# A minibinder against the helices and sheet of a YvlB domain

The surface this binder covers is a broad, mostly hydrophobic patch formed by helices on one side and β-strands on the other, with acidic residues around its rim. It belongs to the YvlB N-terminal domain-containing protein of Thermotoga sp. The binder has 67 residues and meets it with three helices.

Target sequence: MKNEEIMKILKMIEDHKISAQEGMELIDSLEMQKEKKENVKKVLKIMVFDKQKSQRAADITIPFKLATLAFKFIPQDALKEMDKEGMSREDLLEMLKSTEIPDLLKVDTDQYHVEISIERV

Starting binder: SKIKKIFKIFIKIAKKSKSKVLRALADAFERVYDRIEEEEEEEDDEEEEELLARLLAVLIILMPASS

All structures and effects on binding here are computational predictions, not measurements. Each step mutates the parent sequence, meaning the best binder so far, and is compared with it.

## Helix 1 and the target's helices

Step 1. Is I13K a mutation we would expect to regret?

Result: Probably; predicted binding is far worse. In the parent, I13 of helix 1 rests against target D77 and A78. Lysine might seem suited to the aspartate, but the mutant cannot be placed reliably on the target. The site may need nonpolar packing more than a complementary charge, and I13 stays.

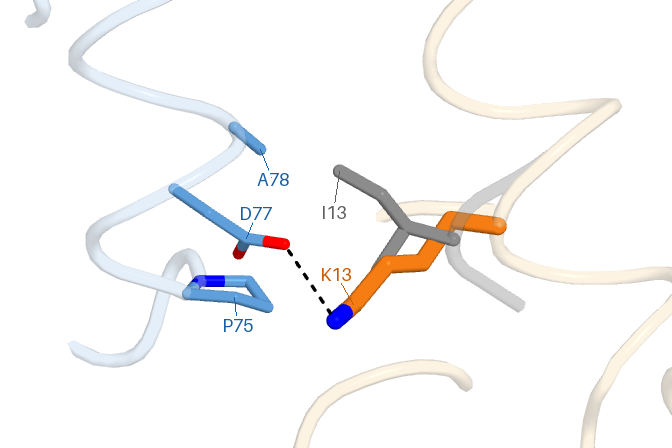
I13K near target P75, D77 and A78, with the old side chain gray, the new one orange and target residues blue. Throughout, dashed lines are the polar contacts of just the one model drawn; the description keeps to bonds found in a majority of the models.

Step 2. Does F10I sacrifice predicted binding strength?

Result: Yes, a great deal of it. Binder F10 reaches from helix 1 into a pocket of target I74, A78, M82 and L92. With isoleucine, no dependable binding arrangement emerges, perhaps because a shorter, β-branched side chain cannot replace the ring. F10 stays.

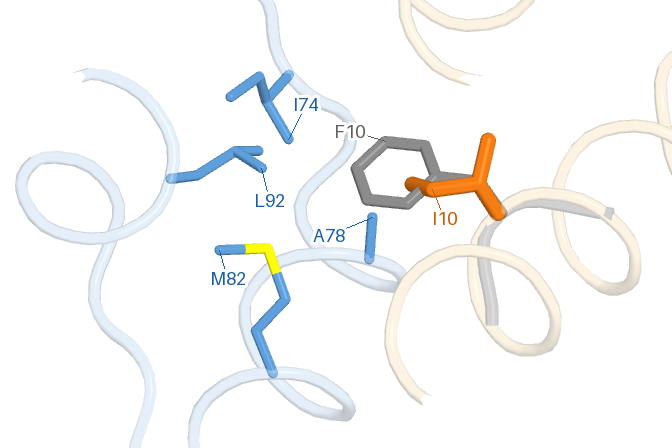
F10I, laid onto the parent's pose, among target I74, A78, M82 and L92.

## Helix 2 and the target's sheet

Step 3. What would you expect from R31H?

Result: Expect stronger binding. The helix 2 arginine touches target T109, forms a salt bridge with D110 and hydrogen-bonds to Q111. Histidine hydrogen-bonds to all three and also lies against Y112, while binder R35 takes over the salt bridge. A compact polar residue seems to fit this loop better. R31H joins the parent sequence.

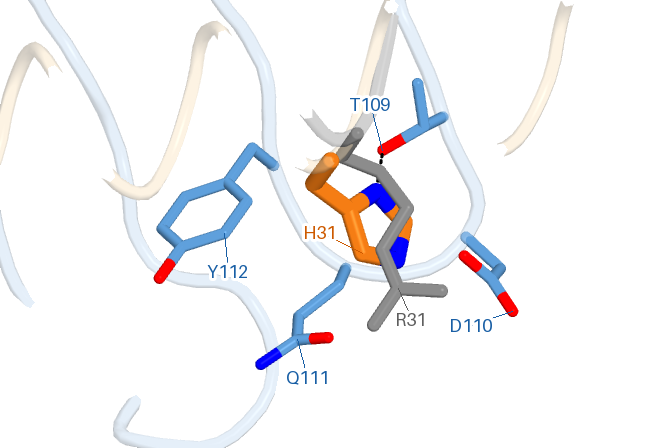
R31H beside target T109, D110, Q111 and Y112.

Step 4. A quick check on H31D: gain, loss or wash?

Result: A predicted wash. Aspartate gives up the hydrogen bonds to target D110 and Q111 but keeps the one to T109, along with packing against T109 and Y112. This suggests that a short side chain bonded to T109 matters more than charge. H31 stays.

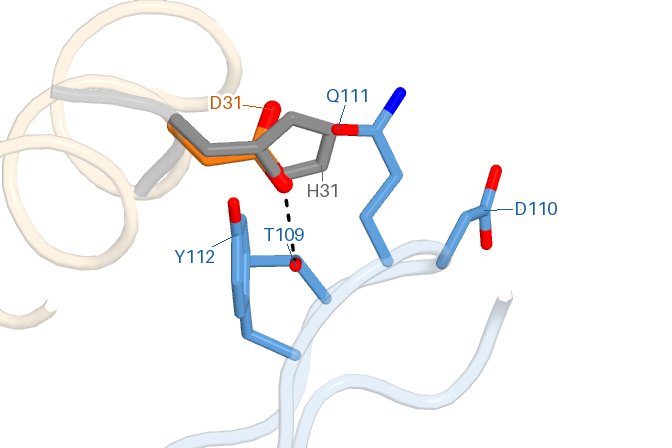
H31D beside target T109, D110, Q111 and Y112.

Step 5. Is V21P a good or bad idea for binding?

Result: Good; predicted affinity rises. Valine touches target A58 and I60, and proline only I60, but new contacts appear elsewhere: binder K2 with target M95, L25 with I46, and V58 with I101. Proline often suits the start of a helix and may help seat helix 2. V21P is carried forward.

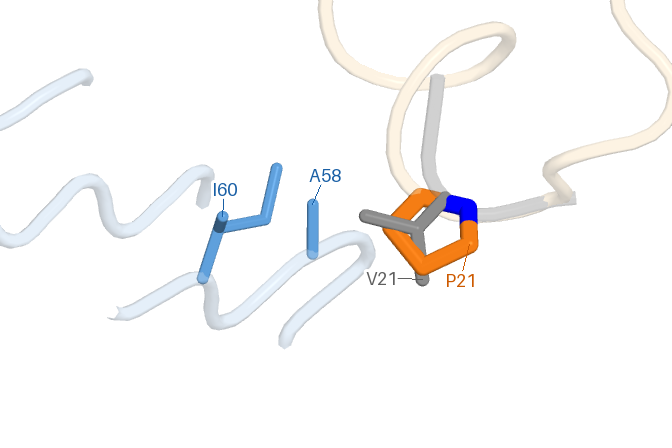
V21P next to target A58 and I60.

## Along helices 1 and 3

Step 6. Would we regret ordering E50Q?

Result: Not really; computed binding is about unchanged. Neither side chain makes lasting contact with the target from this helix 3 position, which may be why the charge is dispensable. Binder K2 and I6 lose contact with target M95 at no evident cost. The parent keeps E50.

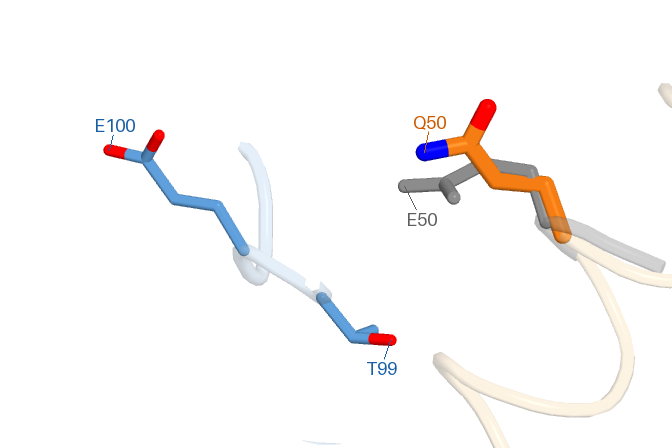
E50Q with target T99 and E100.

Step 7. Does I3V cost any binding strength?

Result: No, predicted strength is roughly preserved. Both residues reach target M95 from helix 1, so the smaller hydrophobic group appears sufficient. With no gain, the parent keeps I3.

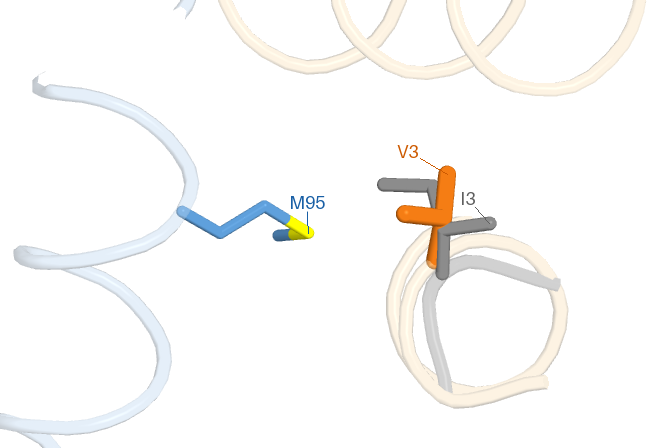
I3V against target M95.

Step 8. What should we expect if the binder carries F10L?

Result: Expect weaker binding. Of the ring's partners, target I74, A78, M82 and L92, leucine retains only A78. Hydrophobic character alone seems insufficient without the size and shape to span the pocket. F10 stays.

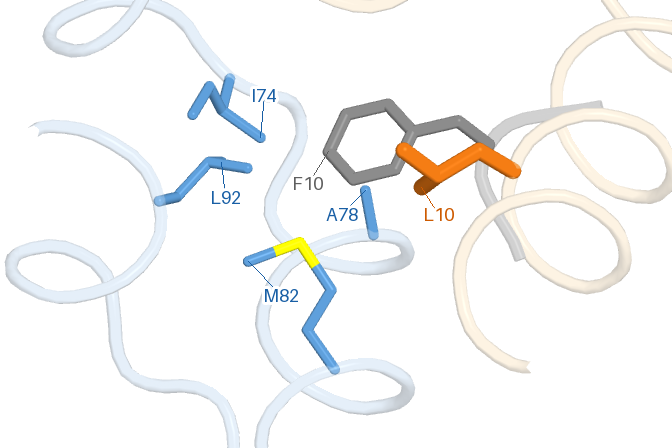
F10L among target I74, A78, M82 and L92.

Step 9. Is A65Y a gain, a loss or a wash?

Result: A wash in the model. At the end of helix 3, alanine only grazes target I62, whereas tyrosine lies against I62 and L66. Meanwhile binder K2 loses target M95 and binder I6 loses L92. The added contact at this edge brings no net benefit, and A65 stays.

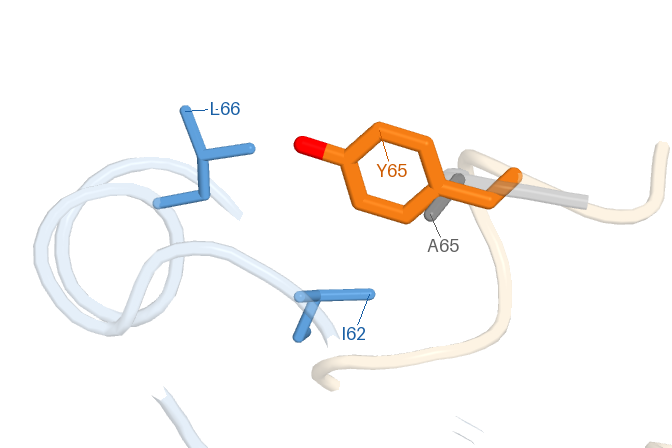
A65Y beside target I62 and L66.

Step 10. Is L56M+P64N a good or bad idea?

Result: Good; modelled affinity rises. In helix 3, position 56 switches from target L96 to L92. P64 hardly reaches target F73, whereas asparagine hydrogen-bonds to the backbone of A70 and F73 and rests against A70 and P75. Binder K2 and K12 also gain salt bridges to target D91 and E81, although binder F10 loses I74 and M82.

An amide can satisfy backbone groups as proline cannot, which is a plausible source of the gain, but the two mutations' effects are not separated. Both enter the parent sequence.

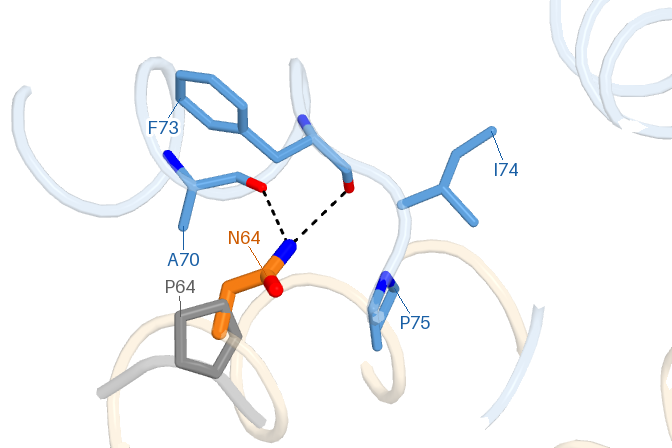
P64N beside target A70, F73, I74 and P75.

## The hydrophobic core and its flanks

Step 11. Is L25F an order we would regret?

Result: Probably; predicted binding gets worse. L25 of helix 2 sits on target I46 and V48. Phenylalanine keeps both and adds M47, A58 and I60, but binder A53 loses target T99 and binder L62 loses I62. The larger ring may gain its contacts by displacing helix 3. L25 stays.

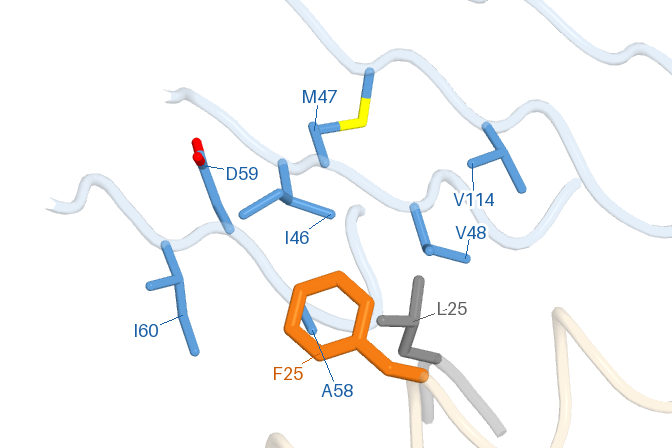
L25F over target I46, M47, V48, A58 and I60.

Step 12. Does F10I+A53L sacrifice binding strength?

Result: Yes, the predicted loss is large. F10 contacts target A78 and L92 in this parent, while isoleucine scarcely reaches A78. In helix 3, position 53 moves from target T99 to M95. Step 2 makes F10I the likely main cause, though A53L may contribute. Neither is kept.

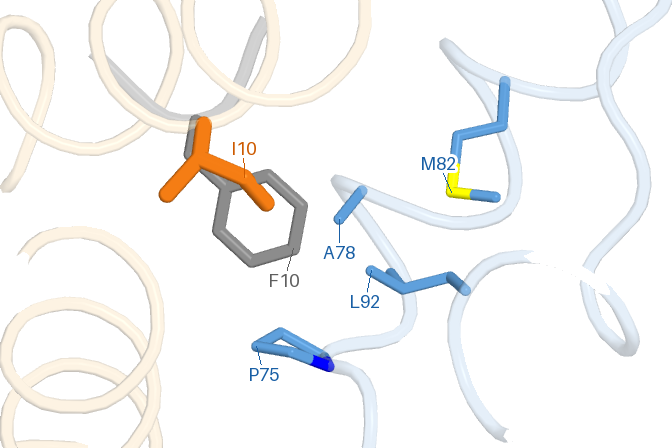
F10I among target P75, A78, M82 and L92.

Step 13. What would you expect of E48I+E50Q?

Result: Expect weaker binding. Neither helix 3 position holds a stable target contact before or after, so direct contacts do not explain the loss. Farther away, binder I6 loses target M82 and L92. E50Q alone is neutral in step 6, on an earlier parent, which points to E48I or the combination. The parent is unchanged.

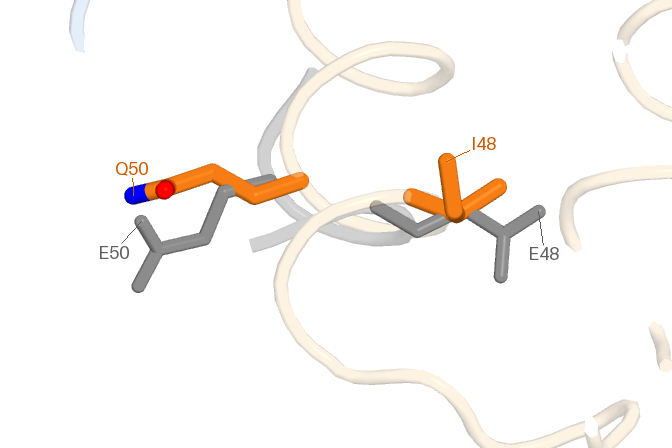
E48I+E50Q, with no target residue close enough to be drawn.

Step 14. A quick check on A53L+I60V: gain, loss or wash?

Result: A predicted loss. Position 53 again trades target T99 for M95. Binder I60, also in helix 3, presses against target F71, whereas valine only brushes A70, F73 and L96. Lost hydrophobic packing could explain the result, but so could extra bulk at 53, since neither mutation is tested alone. Both are dropped.

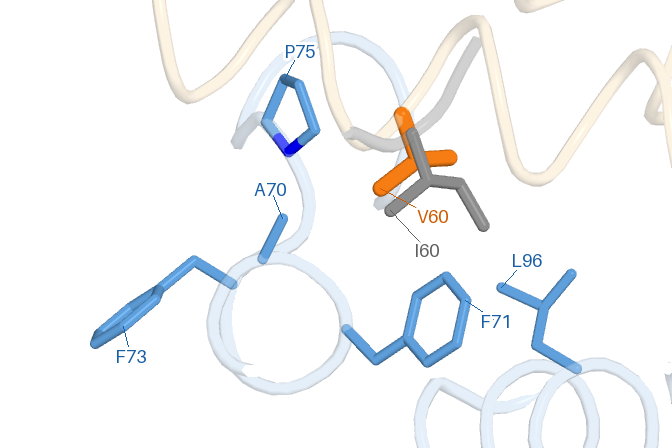
Binder I60V near target A70, F71, F73 and L96.

Step 15. Is K5R+F10Y a good or bad idea for binding?

Result: Bad; computed binding drops. In helix 1, arginine keeps lysine's contact with target M87 and adds a hydrogen bond to the E85 backbone. Tyrosine retains target A78 and L92, but binder I6, L25 and M63 lose target M82, V48 and P75, respectively. A hydroxyl may be unwelcome in the nonpolar pocket, although K5R could share the blame. Neither is kept.

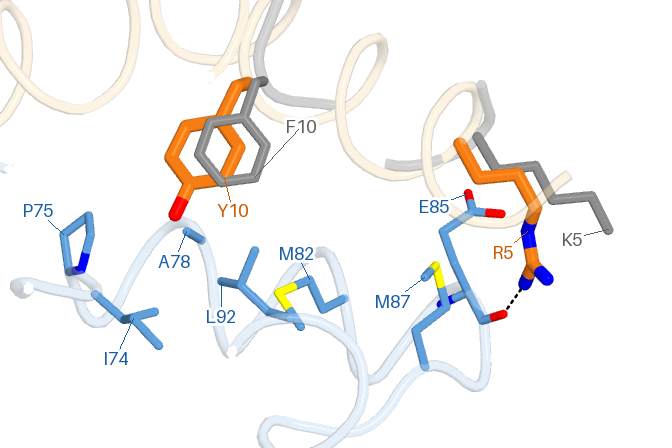
K5R+F10Y with target A78, M82, E85, M87 and L92.

## Across the binding face

Step 16. Would we have reason to regret D27F?

Result: Probably; predicted binding is far worse. Both residues merely skim target Y112 from helix 2, so the local contacts offer little explanation. Some contacts form elsewhere, while helix 1 loses others, including the salt bridge from binder K12 to target E81. One possibility is that an aromatic ring with little to bury against unsettles the binder. D27 stays.

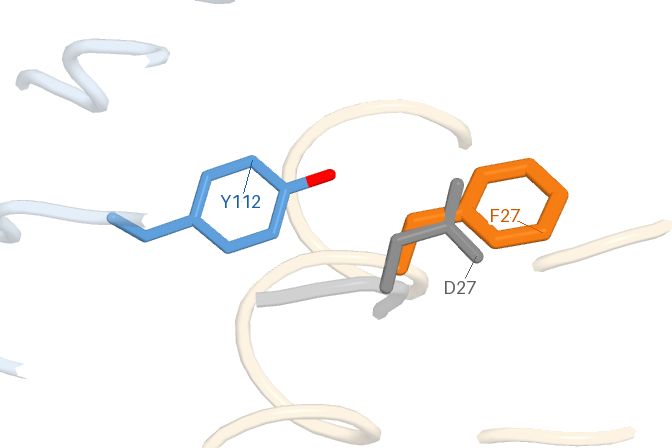
D27F near target Y112.

Step 17. Does I3M+L55P give up binding strength?

Result: Yes, modelled strength falls sharply. Methionine preserves the contact of position 3 with target M95. L55 only grazes target L105 and I116, and proline does contact L105, but the salt bridges from binder K12 and R35 disappear. Proline in the middle of helix 3 would disrupt backbone hydrogen bonding, making it the likelier cause, though it is not isolated. Neither mutation is kept.

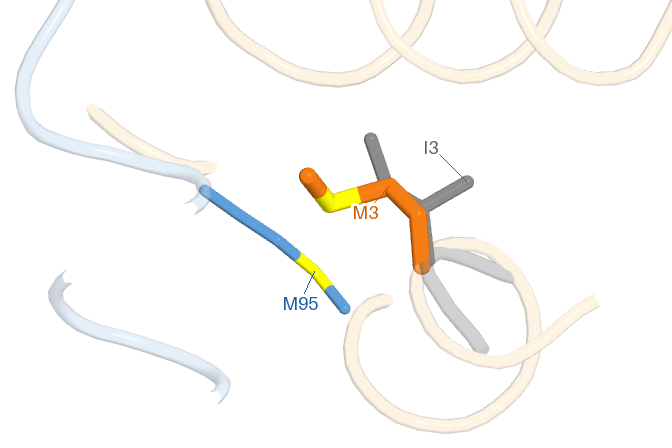
I3M against target M95.

Step 18. What would you expect from H31R+N64P, which restores two starting residues?

Result: Expect weaker binding. Arginine still lies against target T109, Q111 and Y112 and forms a salt bridge with D110, but lacks histidine's hydrogen bonds to T109 and Q111. Proline touches target F73 without asparagine's backbone bonds. This agrees with steps 3 and 10, though H31R alone could account for the loss. H31 and N64 stay.

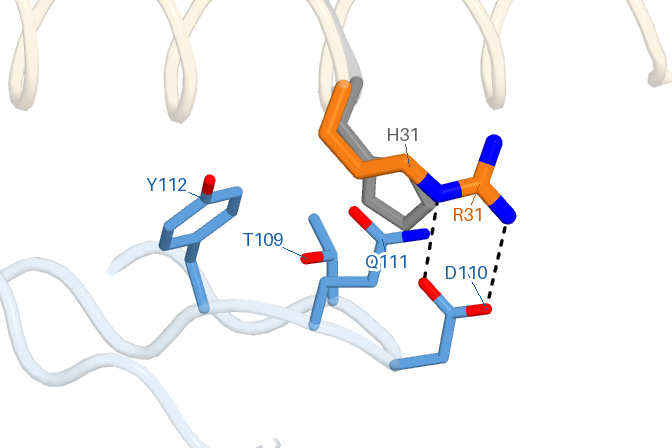
H31R beside target T109, D110, Q111 and Y112.

Step 19. Is F10R a gain, a loss or a wash?

Result: A large predicted loss. The parent's ring sits against target A78 and L92, and with arginine the binder has no trustworthy placement. Burying a charge in this hydrophobic pocket is probably too costly. F10 stays.

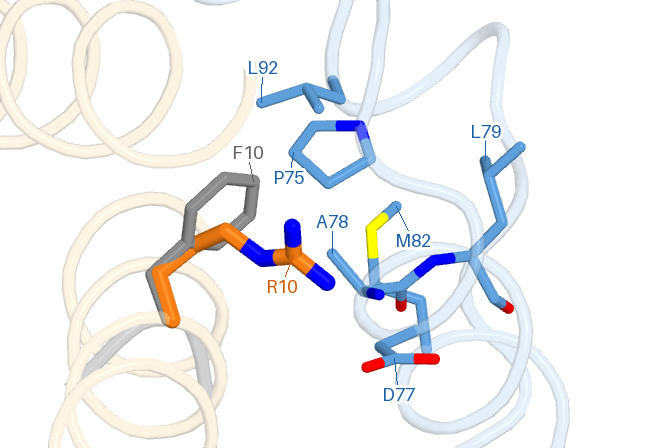
F10R, laid onto the parent's pose, near target D77, A78, M82 and L92.

## The whole interface

The best design carries V21P+R31H+L56M+P64N. It is predicted to bind far better than the starting binder, and its interface is modelled with confidence.

Final binder: SKIKKIFKIFIKIAKKSKSKPLRALADAFEHVYDRIEEEEEEEDDEEEEELLARLMAVLIILMNASS

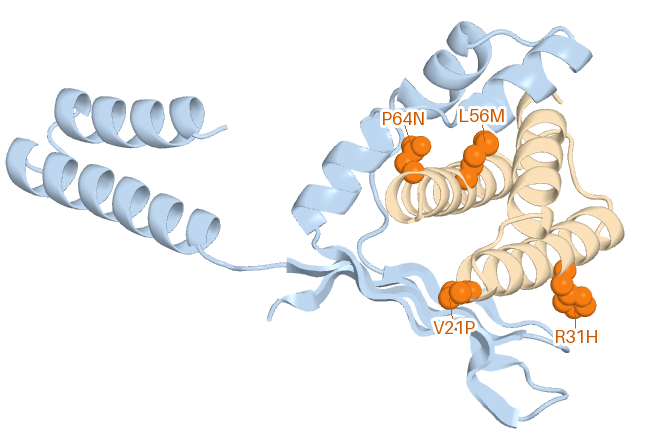
The final complex, with the target pale blue, the binder pale orange and side chains that differ from the start as orange spheres.

The predictions favor a closely fitted hydrophobic core. On helix 1, they prefer F10 against target A78 and L92 to every replacement tried, and isoleucine to lysine at 13, while position 3 accepts valine. Binder L25, V58 and L62 cover the sheet around target I46, and binder I60 and I61 meet target F71. At 25, leucine fares better than phenylalanine despite touching less of the target.

Around that core, they favor a compact polar residue at binder position 31 that hydrogen-bonds to target T109, and proline at 21, early in helix 2. Binder M56 and N64 are favored as a pair, one lying against target L92 and the other bonding to the backbone of A70 and F73. Binder K2, K12 and R35 meet the acidic rim at target D91, E81 and D110, although their individual contributions are untested.

The predictions argue against positive charge at binder positions 10 or 13, smaller aliphatic residues at 10, and phenylalanine at 25 or 27. With less certainty, because these mutations come in pairs, they also discourage tyrosine at 10, isoleucine at 48, leucine at 53, proline at 55 and valine at 60.